The binder covers a largely helical surface of a DUF4158 domain-containing protein from Salmonella enterica, where small, aromatic and polar side chains lie close to an exposed arginine. It is a 94-residue minibinder that meets this surface mainly with its strands and one loop. All structures, and every verdict on whether an edit strengthens, weakens or maintains binding, come from computation rather than measurement.

Target sequence: MDACDTAYPRLKSNITTYQLERWYTPTGEEQDFCSKSLRDGQYKLGFFLLLKTFQCLGYFVTTAYIPGSIINHIASTEALKAEPQQLVAYDSSRTRRHHIGLIRTFLNVKPFSAKGRMLMMQAMAACALTKN

Starting binder sequence: MLKLKLTASRQKNPFDGEDIFLAKLTVSGDEEEAEKRAERIRENAIEQQLKDNQISVGGIWENEKDGKKSWSVYFAVKGATEEEFEEIVSKILQ

Backbone model:
Amino acid sequence: MDACDTAYPRLKSNITTYQLERWYTPTGEEQDFCSKSLRDGQYKLGFFLLLKTFQCLGYFVTTAYIPGSIINHIASTEALKAEPQQLVAYDSSRTRRHHIGLIRTFLNVKPFSAKGRMLMMQAMAACALTKN
Amino acid sequence: MLKLKLTASRQKNPFDGEDIFLAKLTVSGDEEEAEKRAERIRENAIEQQLKDNQISVGGIWENEKDGKKSWSVYFAVKGATEEEFEEIVSKILQ
Repeated sequence: MDACDTAYPRLKSNITTYQLERWYTPTGEEQDFCSKSLRDGQYKLGFFLLLKTFQCLGYFVTTAYIPGSIINHIASTEALKAEPQQLVAYDSSRTRRHHIGLIRTFLNVKPFSAKGRMLMMQAMAACALTKN
Repeated sequence: MLKLKLTASRQKNPFDGEDIFLAKLTVSGDEEEAEKRAERIRENAIEQQLKDNQISVGGIWENEKDGKKSWSVYFAVKGATEEEFEEIVSKILQ
């Protein structure tokens, strides 16, 4: 039985443990950028939620549209607890808009190799399949 | 039957210091009906968000207390008076 069976923080989709680890785990480069640019704690959680889901979707969404398994995976990776009130406060904040700017800058400065472009397209395709 | 509980207060947003209403609507009672009601509440809140950029809507969060489940819908409203906030809540509860 798949653990993803709703459209809420718990997924109804086919996101597997392998997909979570491959598509939604911050890389060392992403961790370095975040550490240099952001405060710790819930600021980092918000940033990584935006970053990893943007890489999947190609556009930015609020945490309301992020499946719970993804939120919990990223929070666990950062040794944080996903707190609903914090997520909603983040979504309404100017800090979120600032983080969007940082992400666009970070992604634009990366080389756009065919390999890098392919990985981004694969992440977006996988995320689209789980949205049904 | 179903029980609805609103918890809300005006606070400073911990991420940017702006004044906001932070709110939670919790639905309990029959589990299947409570979850469906929470889904409807969230859908209504998203509809209000599309009309008004002041509103942020969160996900639905499952709670468990004494073996009984409940569901909470979190949302925030910035730049609102108490009257405006109450009006938004009434629309969300339709």

Each round edits the parent, the best design so far, and is compared with it. Edited residues always belong to the binder.

Round 1 combines serine in place of Phe15 with tyrosine in place of Ala76, and the variant's predicted affinity is far lower than the parent's. In the parent, Phe15 projects from the loop against target Gln42, Tyr43, Gln86, Ala89 and Tyr90, while Ala76, on strand 4, only grazes target Val88 and Ser92. The variant cannot be placed reliably on the target. Serine may leave the ring's site empty and tyrosine may crowd the helix, but the two effects cannot be separated.

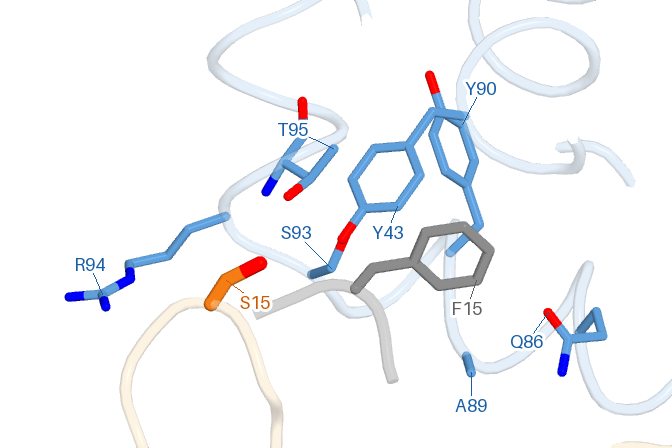
Serine in place of Phe15 is overlaid on the parent's pose, with the old side chain gray, the new one orange, and target residues including Tyr43, Ala89 and Tyr90 blue. In every panel, a dashed line is a polar contact in that particular model; the discussion ignores those that don't recur across predictions.

In round 2, for valine in place of Ser56, the model expects binding to fall sharply. Ser56, on strand 3, rests against target Ser92. Valine trades its hydroxyl for a branched, nonpolar group that may fit poorly in this parent, although without a dependable pose the cause stays uncertain.

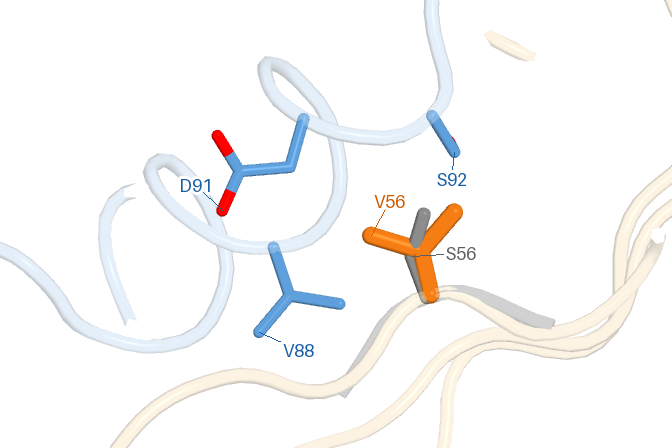
Valine in place of Ser56 is overlaid on the parent's pose beside target Val88, Asp91 and Ser92.

Were the binder to take on lysine in place of Glu18, as in round 3, the predicted result would be a loss of binding. Glu18, on strand 2, lies against target Arg94 and forms a salt bridge with it. Lysine keeps the contact but brings two positive charges together, probably turning attraction into repulsion. Binder Lys78 also loses its hydrogen bond to the backbone of target Ser92.

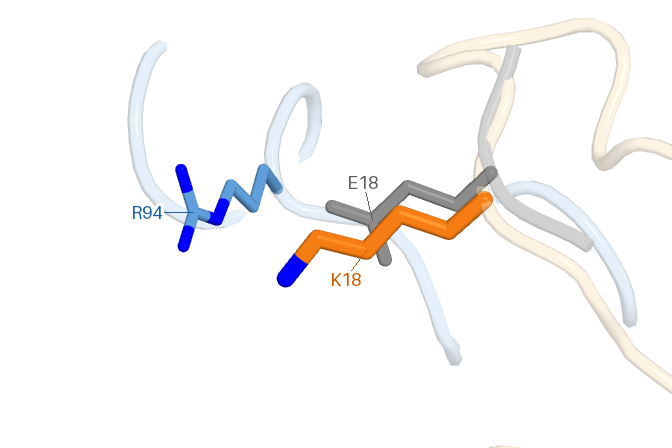
Lysine in place of Glu18 is shown with target Arg94.

Round 4 introduces glutamate in place of Arg42, which greatly decreases the computed affinity. This residue of helix 1 only brushes target Ala64 and Tyr65, and the variant has no credible bound arrangement. Charge reversal may matter, but such light contacts do not explain so large a loss.

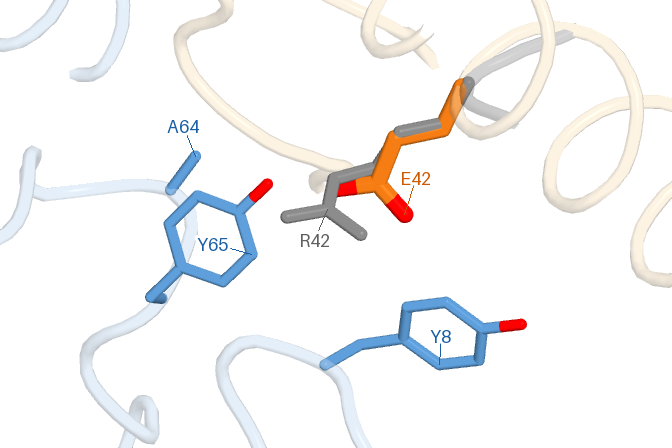
Glutamate in place of Arg42 is overlaid on the parent's pose near target Tyr8, Ala64 and Tyr65.

Round 5 pairs lysine in place of Arg37 with glutamate in place of Lys65, and the modelled affinity is higher than the parent's. Neither position, on helix 1 and strand 3 respectively, touches the target consistently before or after. The only contact change noted is a lost hydrogen bond from the backbone of binder Phe15 to target Tyr43. The gain is therefore unexplained and cannot be assigned to either edit. Both are carried into the new parent.

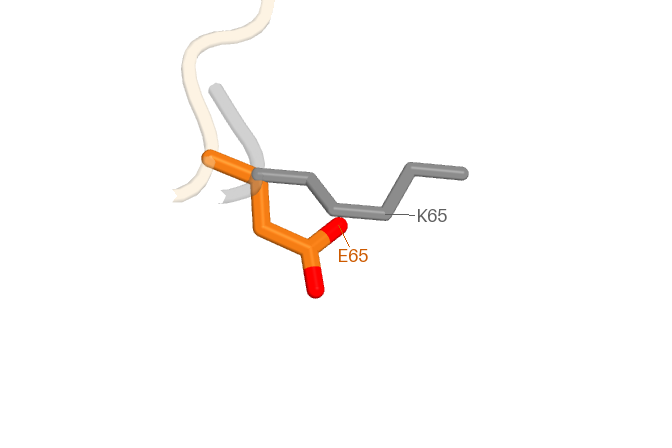
Glutamate in place of Lys65 is shown with no target residue near enough to draw.

For arginine in place of Glu18, in round 6, the model expects a steep fall in binding. The salt bridge to target Arg94 is no longer possible, and no trustworthy pose emerges. As with lysine, the likely problem is a positive side chain facing another where an acid used to be.

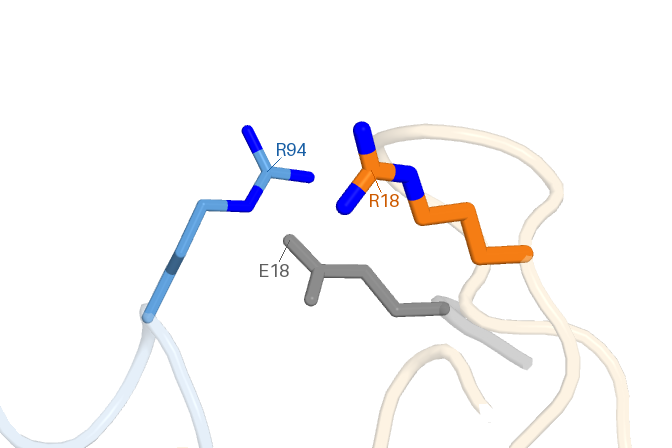
Arginine in place of Glu18 is overlaid on the parent's pose beside target Arg94.

With glutamine in place of Glu18 and valine in place of Tyr74, round 7 predicts a large loss of binding. Glutamine has glutamate's shape but lacks the charge that pairs with target Arg94. Valine is much shorter than the strand 4 tyrosine that lies against target Pro84 and Gln85. The variant's placement is uncertain, and either edit could be responsible.

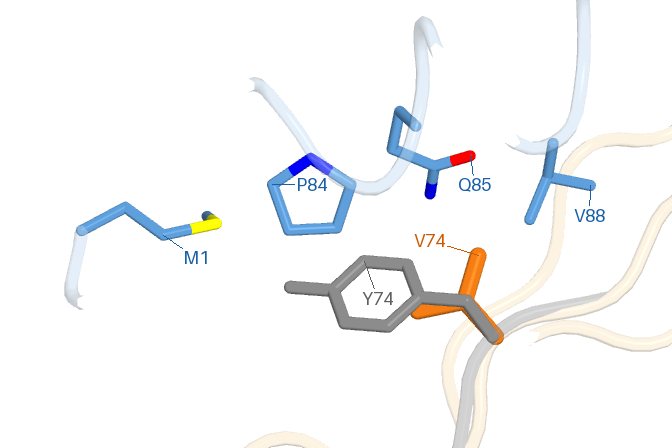
Valine in place of Tyr74 is overlaid on the parent's pose near target Pro84, Gln85 and Val88.

Introducing isoleucine in place of Arg42, in round 8, decreases the predicted affinity. Arginine makes glancing contact with target Ala64, whereas isoleucine makes no lasting contact. The loss is milder than with glutamate, and together they suggest that a long, positive side chain suits this edge of the interface.

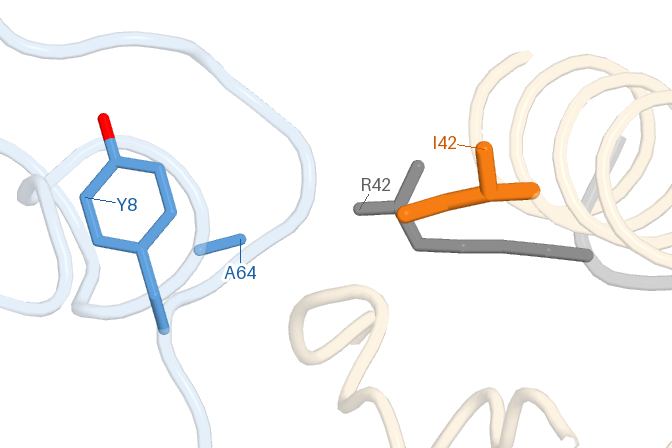
Isoleucine in place of Arg42 is shown near target Tyr8 and Ala64.

Round 9 puts serine in place of Asn53, and the affinity appears, by prediction, about the same as the parent's. Neither small polar residue engages the target steadily from this loop, which is consistent with a neutral exchange. The parent keeps its asparagine.

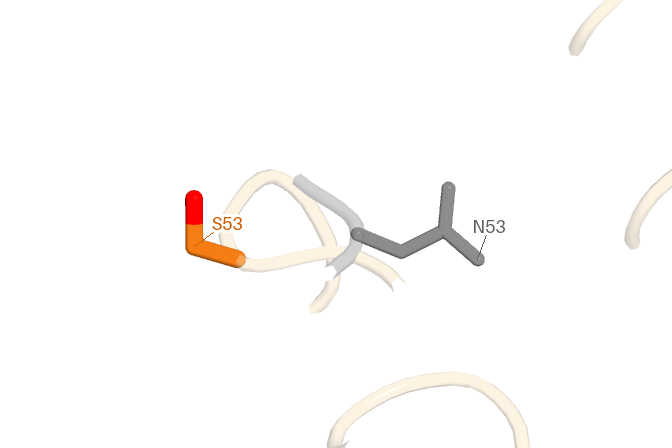
Serine in place of Asn53 is shown with the parent overlaid on the new pose and no target residue in range.

For leucine in place of Glu18, in round 10, the model expects binding to drop heavily. Leucine can offer nonpolar contact to target Arg94 but no salt bridge, and the complex is not modelled with confidence. Because an uncharged replacement also fares badly, repulsion cannot be the whole explanation at this position. The negative charge itself seems to matter.

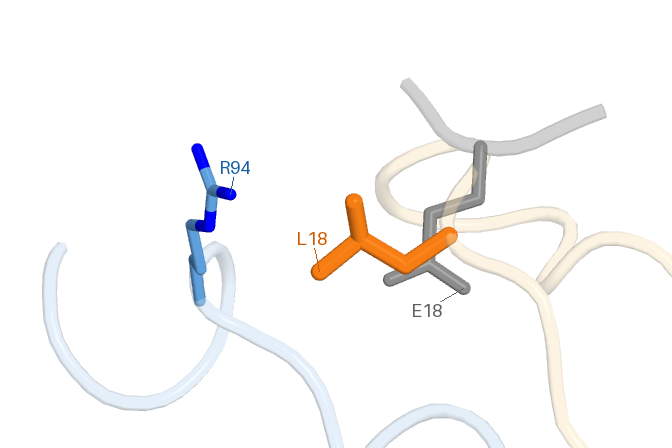
Leucine in place of Glu18 is shown with target Arg94.

Were the binder to take on asparagine in place of Gly79, as in round 11, the computed result would be improved binding. Neither residue holds a contact with the target from this loop, but other contacts shift. Binder Ser56 gains a hydrogen bond to target Ser92, and binder Trp61 contacts target Ala82. Binder Asn13 and Lys78 lose their hydrogen bonds to the same serine. Replacing a flexible glycine may adjust how the binder sits, an indirect effect at most. This variant becomes the parent.

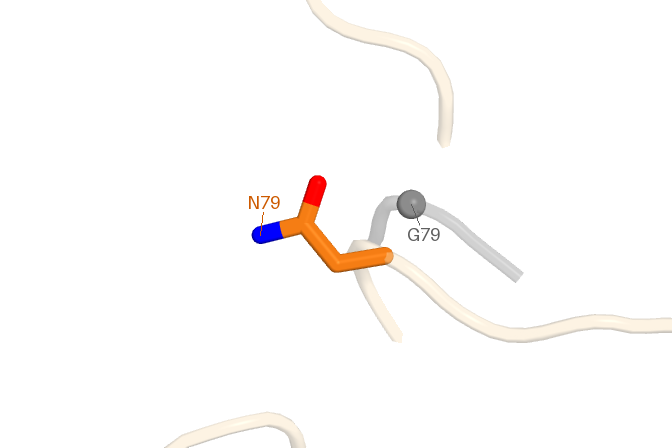
Asparagine in place of Gly79 is shown with no target residue close enough to appear.

Round 12 introduces aspartate in place of Phe15 and phenylalanine in place of Trp61, which lowers the predicted affinity drastically. Aspartate puts a small, charged group where the ring meets target Tyr43, Tyr90 and their neighbors. Phenylalanine shrinks the strand 3 side chain covering target Ala82, Pro84 and Leu87. No convincing pose results. Both variants lacking Phe15 fare badly, which suggests the ring matters, but each carries a second edit.

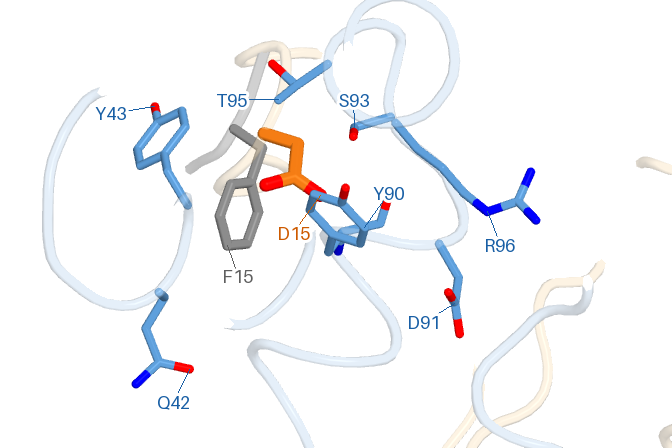
Aspartate in place of Phe15 is overlaid on the parent's pose among target residues including Gln42, Tyr43 and Tyr90.

Round 13 joins aspartate in place of Asn13 with glutamate in place of Pro14, and the modelled affinity is far below the parent's. Asn13, on strand 1, hydrogen-bonds to the backbone of target Ala89, and the backbone of Pro14 bonds to target Tyr43. Both also press against that alanine. The edits add two negative charges and remove proline's constraint on the loop, and the variant finds no well-defined position.

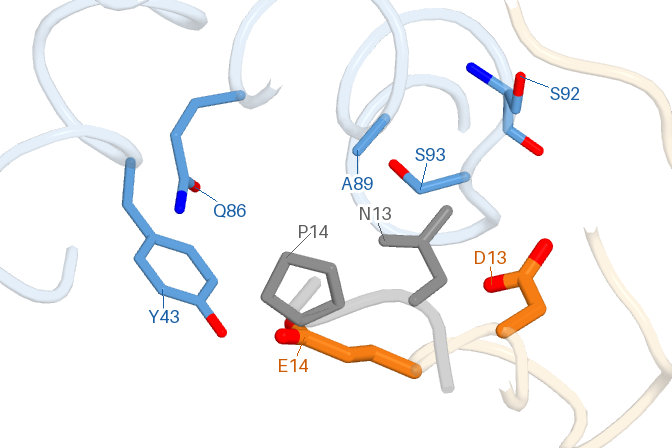
Aspartate in place of Asn13 and glutamate in place of Pro14 are overlaid on the parent's pose near target Tyr43, Ala89 and Ser92.

For aspartate in place of Asn13 alone, in round 14, the model expects a severe fall in binding. The pose is again unreliable. Asparagine's amide can donate a hydrogen bond to the backbone carbonyl of target Ala89, whereas a charged aspartate cannot, which plausibly explains the loss. This edit could account for the previous result by itself, leaving the role of Pro14 unresolved.

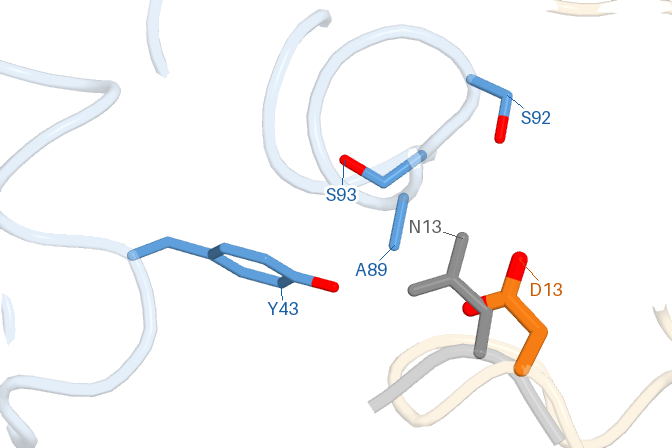
Aspartate in place of Asn13 is shown with target Tyr43, Ala89, Ser92 and Ser93.

In round 15, giving the current parent valine in place of Ser56 would, by prediction, improve binding. Serine's hydrogen bond to target Ser92 gives way to valine packing against target Asp91 and Ser92, and binder Lys78 gains contact with Ser92 as well. The broader contact probably outweighs the lost bond. The same edit brings a large predicted loss in round 2, before the binder has Lys37, Glu65 and Asn79, so its effect depends on the surrounding sequence. Valine is carried forward.

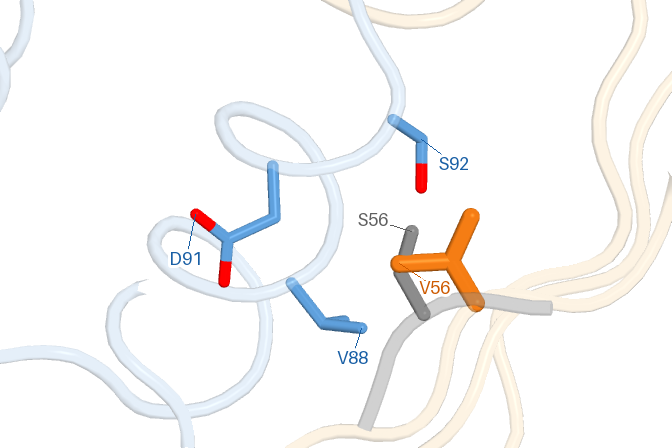
Valine in place of Ser56 is shown with target Val88, Asp91 and Ser92.

Introducing serine in place of Asn53, in round 16, leaves the computed affinity essentially unchanged. As in round 9, neither residue maintains contact with the target, and the parent is retained.

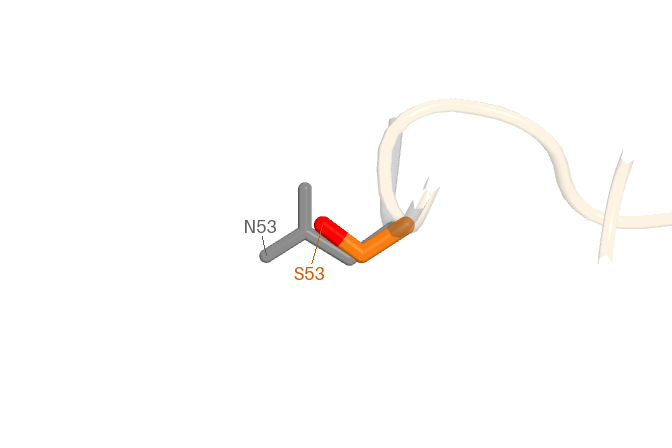
Serine in place of Asn53 is shown with no target residue nearby.

The best design overall comes from round 15 and carries Lys37, Val56, Glu65 and Asn79. Its interface is modelled with confidence, and its predicted binding is far better than that of the starting design.

Final binder sequence: MLKLKLTASRQKNPFDGEDIFLAKLTVSGDEEEAEKKAERIRENAIEQQLKDNQIVVGGIWENEEDGKKSWSVYFAVKNATEEEFEEIVSKILQ

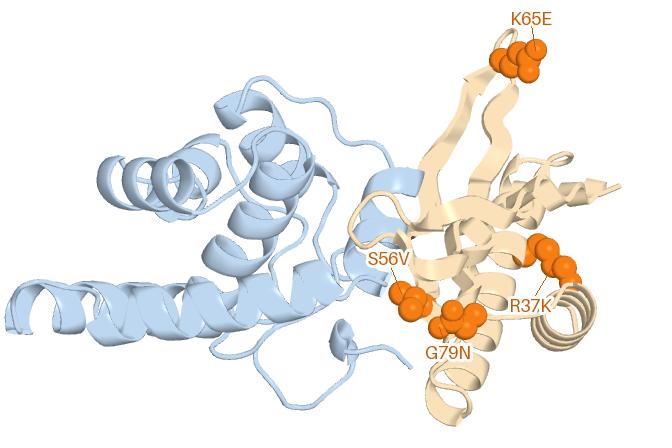
The final complex shows the target in pale blue and the binder in pale orange, with side chains that differ from the start as orange spheres.

Against this target, the predictions most clearly favor a hydrogen-bond donor at binder position 13 for the backbone of target Ala89, and an acid at position 18 for target Arg94, which binder Asp16 also contacts. They favor arginine at binder position 42, which in the final model hydrogen-bonds to the backbone of target Ala64. Binder Phe15, Trp61 and Tyr74 supply aromatic packing, supported by Pro14 and Leu22 against target Ala89. Keeping the rings and the proline appears prudent, though they are tested only in paired edits and Leu22 not at all.

Valine at binder position 56 suits target Asp91 and Ser92, but only in the later sequence, whose other edits lie outside the steady contacts. The predictions argue against aspartate at binder position 13, positive or nonpolar residues at 18, and acidic or shorter nonpolar residues at 42.